Researcher: The target is the lichenan-specific phosphotransferase enzyme IIA component: MENAQPEKSQPDLEQIVFNLVLHGGNARAKAYEALDAAEAGDFTQAEKSLEEADEEFYEGHKYQNLLVQGQLEKDTTPSFLVIHAQDQLMTALAEKTLIKREISLYKRVHELEKKVR

The starting antibody Fv, with heavy (H:) and light (L:) chains each numbered sequentially, is: VH: EVQLVESGGGLVQPGGSLRLSCAASGFLFSIRRMNWVRQAPGKGLEWVGEIKTSAYGGTTHYAESVKGRFTISRDDSKNSLYLQMNSLKTEDTAVYYCARLYPEETEKEKKTGNNKPWGQGTTVTVSS VL: DIVMTQTPLSLSVTPGQPASISCKSSKSLLDFYGTNDLNWVLQKPGQSPQRLIYEATNRASGVPDRFSGSGSGTDFTLKISRVEAEDVGVYYCMQNGFTITFGQGTKLEIK

Predicted structure:
Amino acid sequence: MENAQPEKSQPDLEQIVFNLVLHGGNARAKAYEALDAAEAGDFTQAEKSLEEADEEFYEGHKYQNLLVQGQLEKDTTPSFLVIHAQDQLMTALAEKTLIKREISLYKRVHELEKKVR
Amino acid sequence: EVQLVESGGGLVQPGGSLRLSCAASGFLFSIRRMNWVRQAPGKGLEWVGEIKTSAYGGTTHYAESVKGRFTISRDDSKNSLYLQMNSLKTEDTAVYYCARLYPEETEKEKKTGNNKPWGQGTTVTVSS
Amino acid sequence: DIVMTQTPLSLSVTPGQPASISCKSSKSLLDFYGTNDLNWVLQKPGQSPQRLIYEATNRASGVPDRFSGSGSGTDFTLKISRVEAEDVGVYYCMQNGFTITFGQGTKLEIK
């Protein structure tokens, strides 16, 4: 068994992986809730859901920073599980970003629909 | 508009206790992590700690200088943030700010332009 | 723990002249997305702090374009292209990529 990393109040690798997947998934879920609300014309709810998505992403971001720092300070090879967890957060970022643009589009569509009646 | 208003500061003897409050308005408080930051007289800004949203069980983190002595809590129904300070030391003398350090601006705040994510501060003096 | 080191700690500038403040982090603040978790905060005399720059280069709303941030990784710079009287105060860099850590502050004064 290899020597354990120095004892600090930092999460271990398993906790980091779990939180990347958890927060990435939650951020994606909240972003799609925002999109659904915008499709229905409820832009107040869309804004709230986007804010929740941003907070979930920010939390995952902190775990990603710990992962990157740990990799730089240790001579360890990342597993496929670590790579997969990282991808969840990056996918959440990409989807969240695109959804913000789509919501802007729905605002324009709903305004145009009012004019056409 | 975003507003944060601290209260509860005062004069207290070493070893004493004091509870600070921060009233938030103008943003969705319940989904935001919140922070306390302090500034000793003539000194720079020092982070005291944070509290996460209730979705994360209200988990807190503290600077080493206050760990074990200070407790951050929140009441989302009142849009309020609290700092319970125990076993106070003269080194704890400072202006205490509550702050939303993330995000810098929400989408709504960009539209209004009135973004004050730091309070005006409340003064704590720990002196014999 | 991450240490943030600012230089200079004090700066006296003639109005209309540029100013530059350096901030160094003991650990890289560059994230996997290519952005930096580095902020600049100004505290004007008698006021609460206010955010100037986030993610190393992005100006907060209402911040004049004479303020600019640059740098990546461990080395960051705040520049003021033309210092004005209302720019007086203490400038802090702040990292928010891990916990929260402030630099010591740089006091800007007008000659």

Modeller: All structures and binding effects here are model predictions, so experiments might show something different.

Researcher: If we make H:Y102->N in CDR-H3, do we lose affinity?

Modeller: Yes, predicted affinity falls. The tyrosine rests against target Y58, and asparagine is probably too small and polar to replace that ring. The variant has no reliable modelled placement.

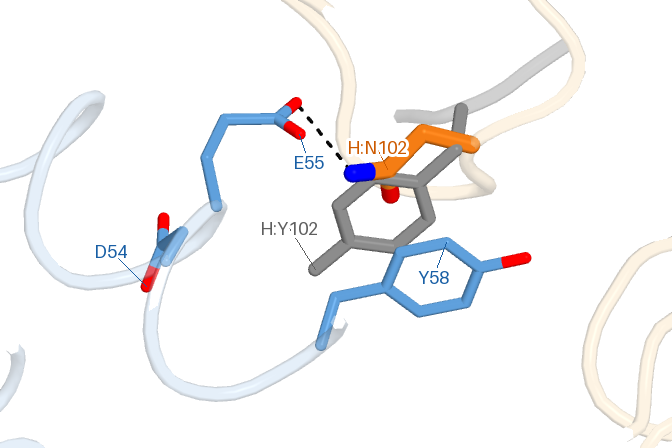
H:Y102->N near target D54, E55 and Y58, with the old side chain gray, the new one orange and target residues blue. Each close-up shows one of several predicted models, with close polar atoms joined by dashes; the discussion ignores those that don't recur across predictions.

Researcher: Does L:F98->L, in CDR-L3, outperform the working design?

Modeller: No, it is predicted to underperform. Phenylalanine lies against target N65, L66 and Q69, while its backbone hydrogen-bonds to K62. Leucine's contacts are uncertain, but it may cover less of that helix.

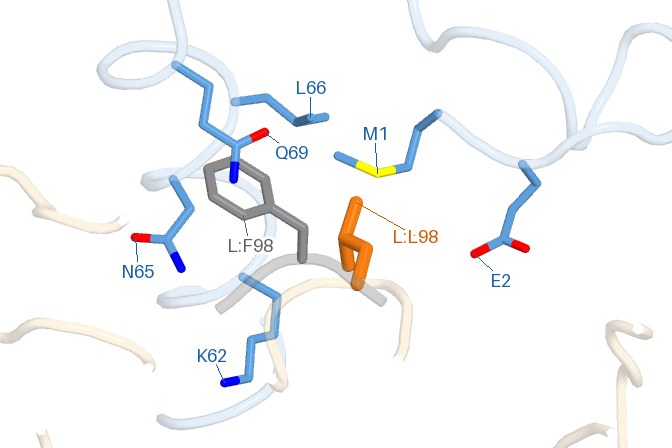
L:F98->L beside target K62, N65, L66 and Q69.

Researcher: Does L:F98->Y give the target a stronger partner?

Modeller: No, a weaker one is predicted, with no dependable binding geometry. The ring survives, so the added hydroxyl may be hard to accommodate near target L66.

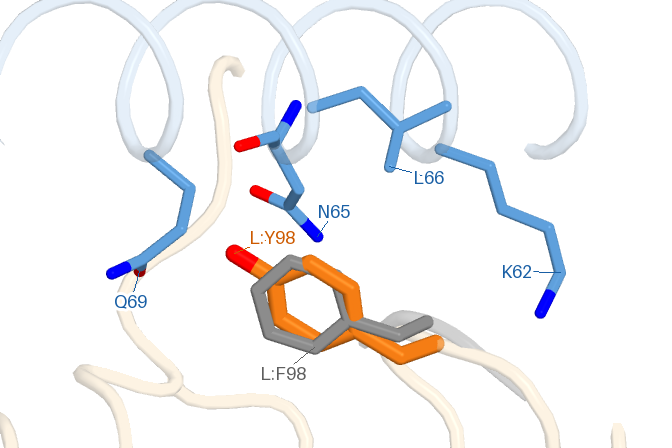
L:F98->Y laid onto the earlier pose, with target K62, N65, L66 and Q69.

Researcher: Does H:Y102->A undermine what the working design does well?

Modeller: Yes, it undermines predicted binding. The new arrangement is unresolved, but a methyl group could hardly cover target Y58 as a ring does.

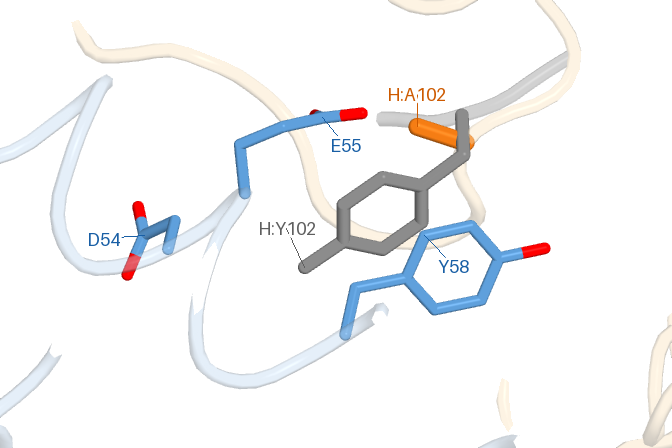
H:Y102->A near target D54, E55 and Y58.

Researcher: Is H:K52->D, in CDR-H2, neutral for binding?

Modeller: No, it is predicted to be detrimental. Lysine forms a salt bridge with target E59. Aspartate cannot be placed reliably, but would presumably turn that attraction into repulsion.

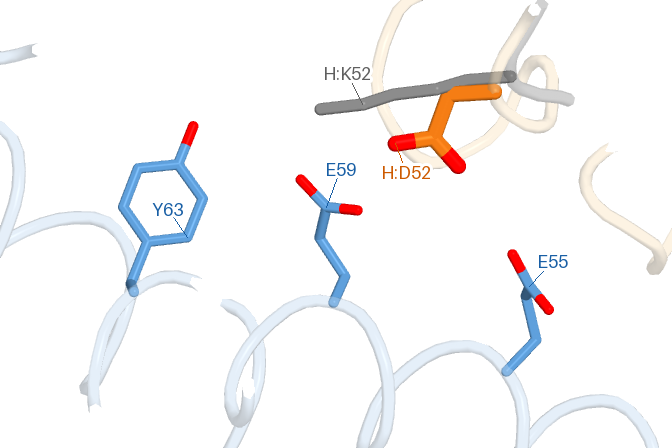
H:K52->D overlaid on the earlier pose, with target E55, E59 and Y63.

Researcher: Is the H:E107->K variant, in CDR-H3, a tighter or looser binder?

Modeller: Looser, the model predicts. Glutamate only grazes target E47, and lysine's position is uncertain, so direct contacts explain little. H:K111 already lies near the target's K107, and more positive charge there may be unwelcome.

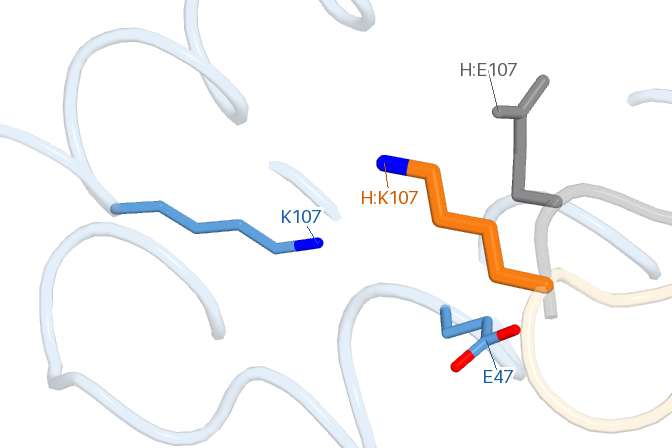
H:E107->K with target E47 and K107.

Researcher: Do we lose affinity with H:T106->I, in the same loop?

Modeller: Yes, computed affinity drops, and no clear docking emerges. Threonine sits against target E51, a charged neighbour that may suit a small polar residue better than a bulkier hydrocarbon.

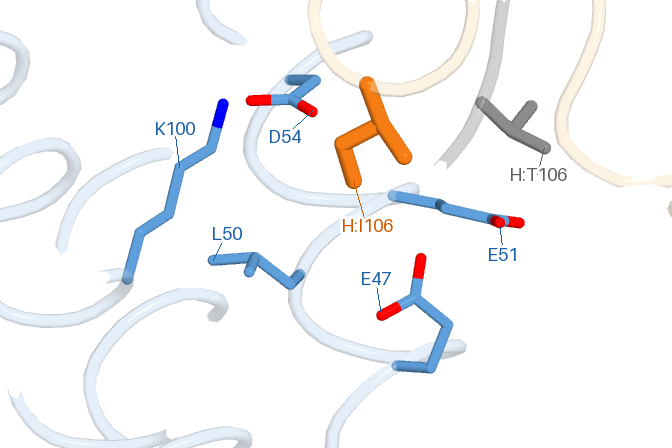
H:T106->I among target E47, L50, E51, D54 and K100.

Researcher: Does L:F32->Q, in CDR-L1, outperform the working design?

Modeller: No, its predicted binding is worse. Phenylalanine nestles among target Q64, V68, Q86 and M90. Glutamine's contacts are undetermined, but a flexible amide likely fills this partly hydrophobic site poorly.

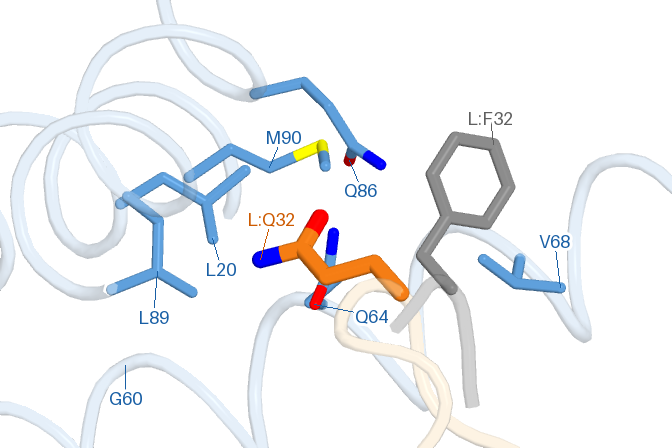
L:F32->Q superimposed on the earlier pose, with target Q64, V68, Q86 and M90.

Researcher: Do H:R32->Q, in CDR-H1, and H:Y102->E together make a stronger partner?

Modeller: No, a weaker one in the prediction, without a trustworthy pose. Glutamine cannot keep arginine's salt bridge to target E51, and glutamate replaces the ring on Y58 with negative charge beside an acidic helix. Either mutation could be responsible.

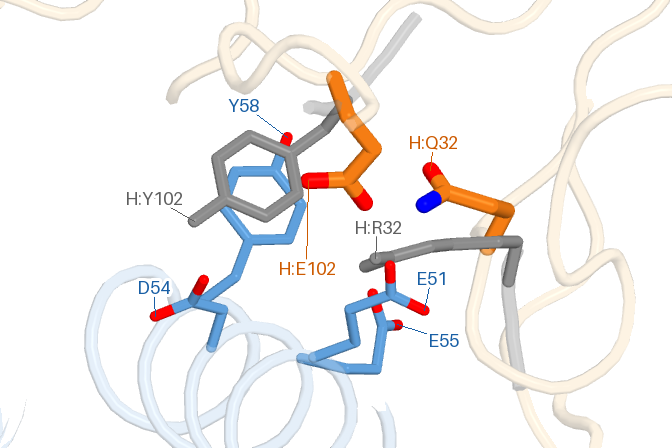
H:R32->Q and H:Y102->E laid onto the earlier pose, with target E51, D54, E55 and Y58.

Researcher: Does pairing H:Y102->F with L:Y33->D, in CDR-L1, undermine binding?

Modeller: Yes, modelled binding suffers, and the geometry is uncertain. Phenylalanine retains a ring for target Y58, whereas aspartate puts charge where L:Y33 meets hydrophobic target F57, M90 and L93. That makes aspartate the likelier cause, though this pair cannot establish it.

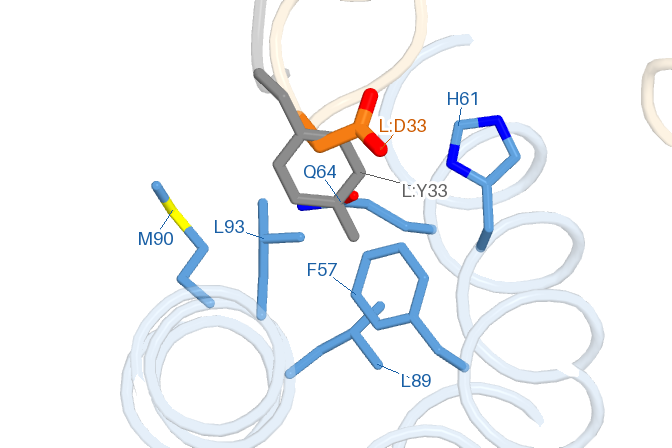
L:Y33->D overlaid on the earlier pose, with target F57, M90 and L93.

Researcher: Is H:Y56->N, in CDR-H2, a neutral change?

Modeller: No, it is predicted to be beneficial, and this becomes the working design. Tyrosine leans on target H23 and hydrogen-bonds to it and E56, while asparagine only brushes both. H:K108 also loses its packing against target E47, so the contacts do not explain the gain.

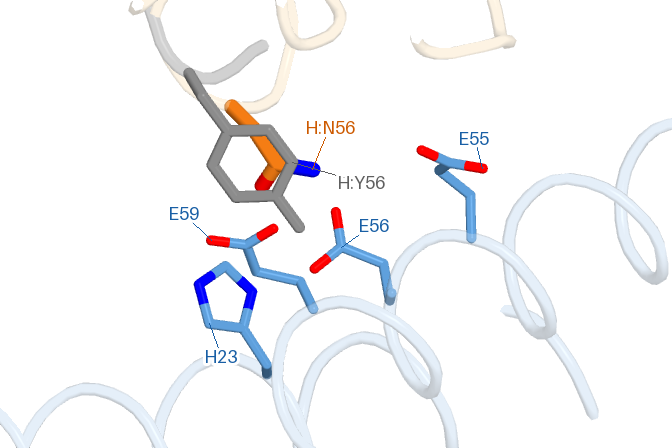
H:Y56->N near target H23, E55, E56 and E59.

Researcher: With H:N56->Q and H:Y102->K, is binding tighter or looser than in that design?

Modeller: Far looser by prediction, with neither new side chain reliably located. Asparagine has little contact with target H23 and E56 to lose, so removing the ring from Y58 is the more plausible cause, but the effects are not separated.

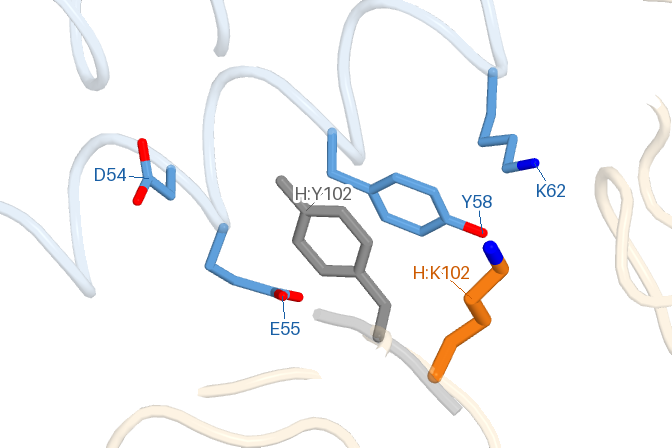
H:Y102->K near target D54, E55, Y58 and K62.

Researcher: If we make H:R33->I in CDR-H1, does affinity fall?

Modeller: Yes, predicted affinity falls sharply. Arginine forms salt bridges with target E55 and E59 and lies against Y58, despite the like charge of K62 nearby. Isoleucine's placement is unclear, but it can form neither bridge, which probably explains the loss.

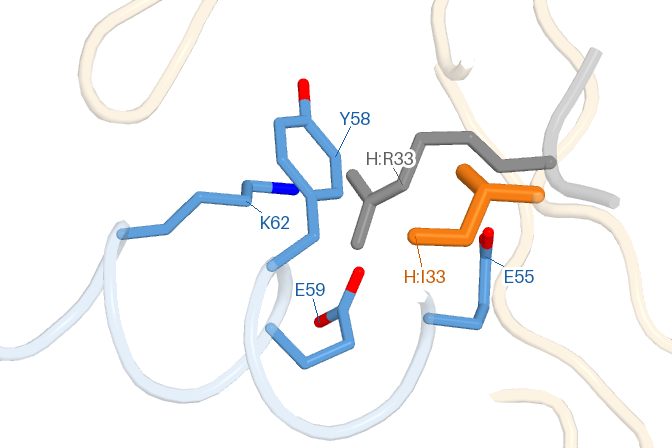
H:R33->I among target E55, Y58, E59 and K62.

Researcher: Does H:Y102->F alone outperform the working design?

Modeller: Yes, it is predicted to bind better and is carried forward with H:N56. Phenylalanine keeps the contact with target Y58 and adds D54, suggesting that the site wants the ring without the hydroxyl. This also points to L:Y33->D in the earlier pair, although the background differs.

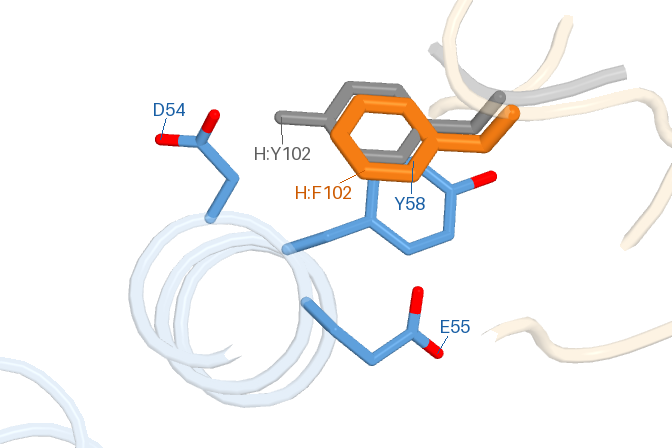
H:Y102->F beside target D54, E55 and Y58.

Researcher: On this background, does L:F98->L give the target a stronger partner?

Modeller: No, a much weaker one is predicted. Leucine keeps the backbone hydrogen bond to target K62 and the packing against N65 and L66, but loses Q69. H:I31 also loses contact with target K48. Reduced coverage may contribute, though these changes look modest for so large a drop.

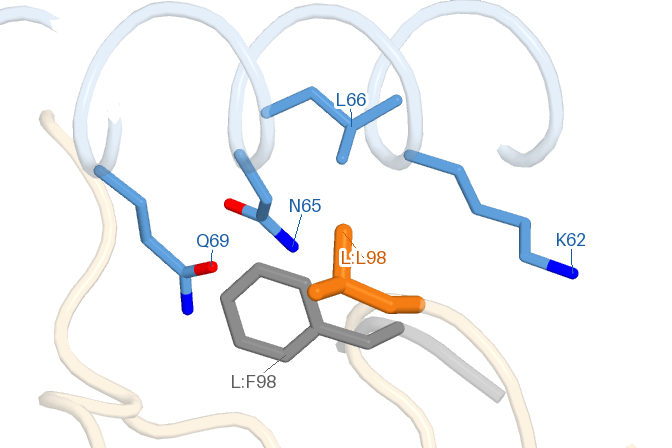
L:F98->L with target K62, N65, L66 and Q69.

Researcher: Do H:L28->W in CDR-H1 and L:K27->N in CDR-L1 undermine the working design?

Modeller: No, they build on its predicted binding, and both are kept. Leucine meets only target K48, whereas the broad tryptophan ring spans E47, K48 and E51. L:K27 by now just skims target Q69 and E73, and asparagine skims only Q69.

Elsewhere, target E55 gains a salt bridge from H:R32, a backbone hydrogen bond with H:R33 and packing from H:F102, while L:N96 loses its backbone hydrogen bond to target Y58. Tryptophan's wider reach may help, but neither mutation can take sole credit.

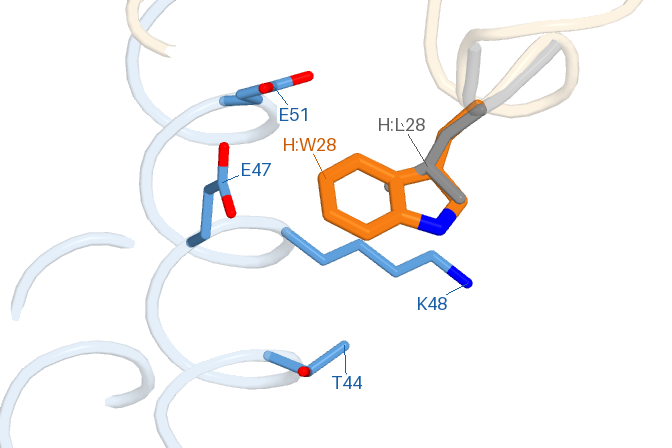
H:L28->W beside target T44, E47, K48 and E51.

Researcher: Is combining H:W28->L with H:N56->K neutral?

Modeller: No, it is predicted to be highly detrimental. Lysine goes beyond asparagine's faint contacts, resting on target H23 and forming a salt bridge with E56, but leucine retreats to K48 alone. Target E55 also loses packing from H:R33 and H:T53 and its backbone hydrogen bond with H:R33. Either mutation may contribute, and a new salt bridge evidently guarantees no gain.

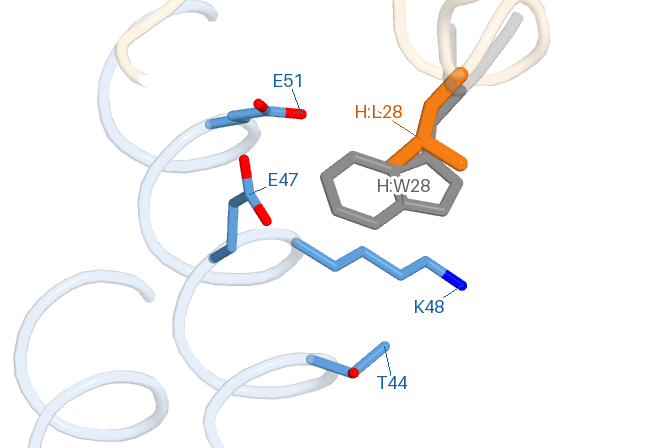
H:W28->L beside target T44, E47, K48 and E51.

Researcher: Which design ranks best overall?

Modeller: The one carrying H:L28->W, H:Y56->N, H:Y102->F and L:K27->N. It is predicted to bind far better than the start, with a confidently modelled interface: VH: EVQLVESGGGLVQPGGSLRLSCAASGFWFSIRRMNWVRQAPGKGLEWVGEIKTSANGGTTHYAESVKGRFTISRDDSKNSLYLQMNSLKTEDTAVYYCARLFPEETEKEKKTGNNKPWGQGTTVTVSS VL: DIVMTQTPLSLSVTPGQPASISCKSSNSLLDFYGTNDLNWVLQKPGQSPQRLIYEATNRASGVPDRFSGSGSGTDFTLKISRVEAEDVGVYYCMQNGFTITFGQGTKLEIK

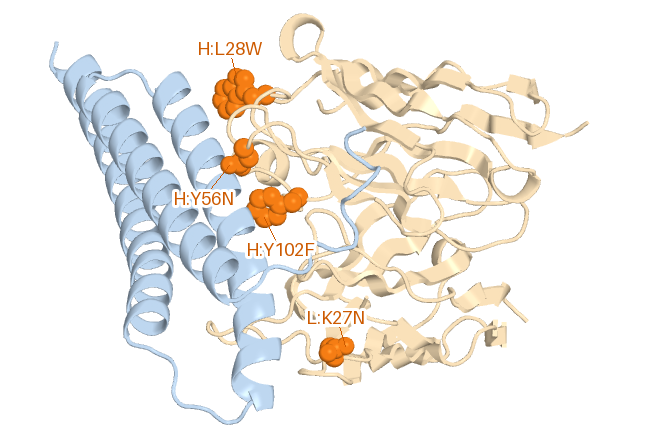
The final complex, with the target pale blue, the binder pale orange and side chains that differ from the start as orange spheres.

Researcher: What does this target want from a binder?

Modeller: The predictions favor positive charge facing its acidic helix, with H:R32, H:R33 and H:K52 engaging target E51, E55 and E59. Around these they favor aromatic rings: H:F102 on target D54, E55 and Y58, L:F32 by Q64, V68 and Q86, L:Y33 on F57, M90 and L93, and L:F98 along K62, Y63 and L66. Phenylalanine is preferred to tyrosine at both H:102 and L:98, and asparagine to tyrosine at H:56. H:W28 and L:N27 are supported as a pair.

They disfavor replacing the rings with smaller or polar side chains, and removing or reversing the charges that reach the glutamates. Extra charge or bulk is not favored everywhere, since both lysine at H:107 and isoleucine at H:106 lower predicted binding.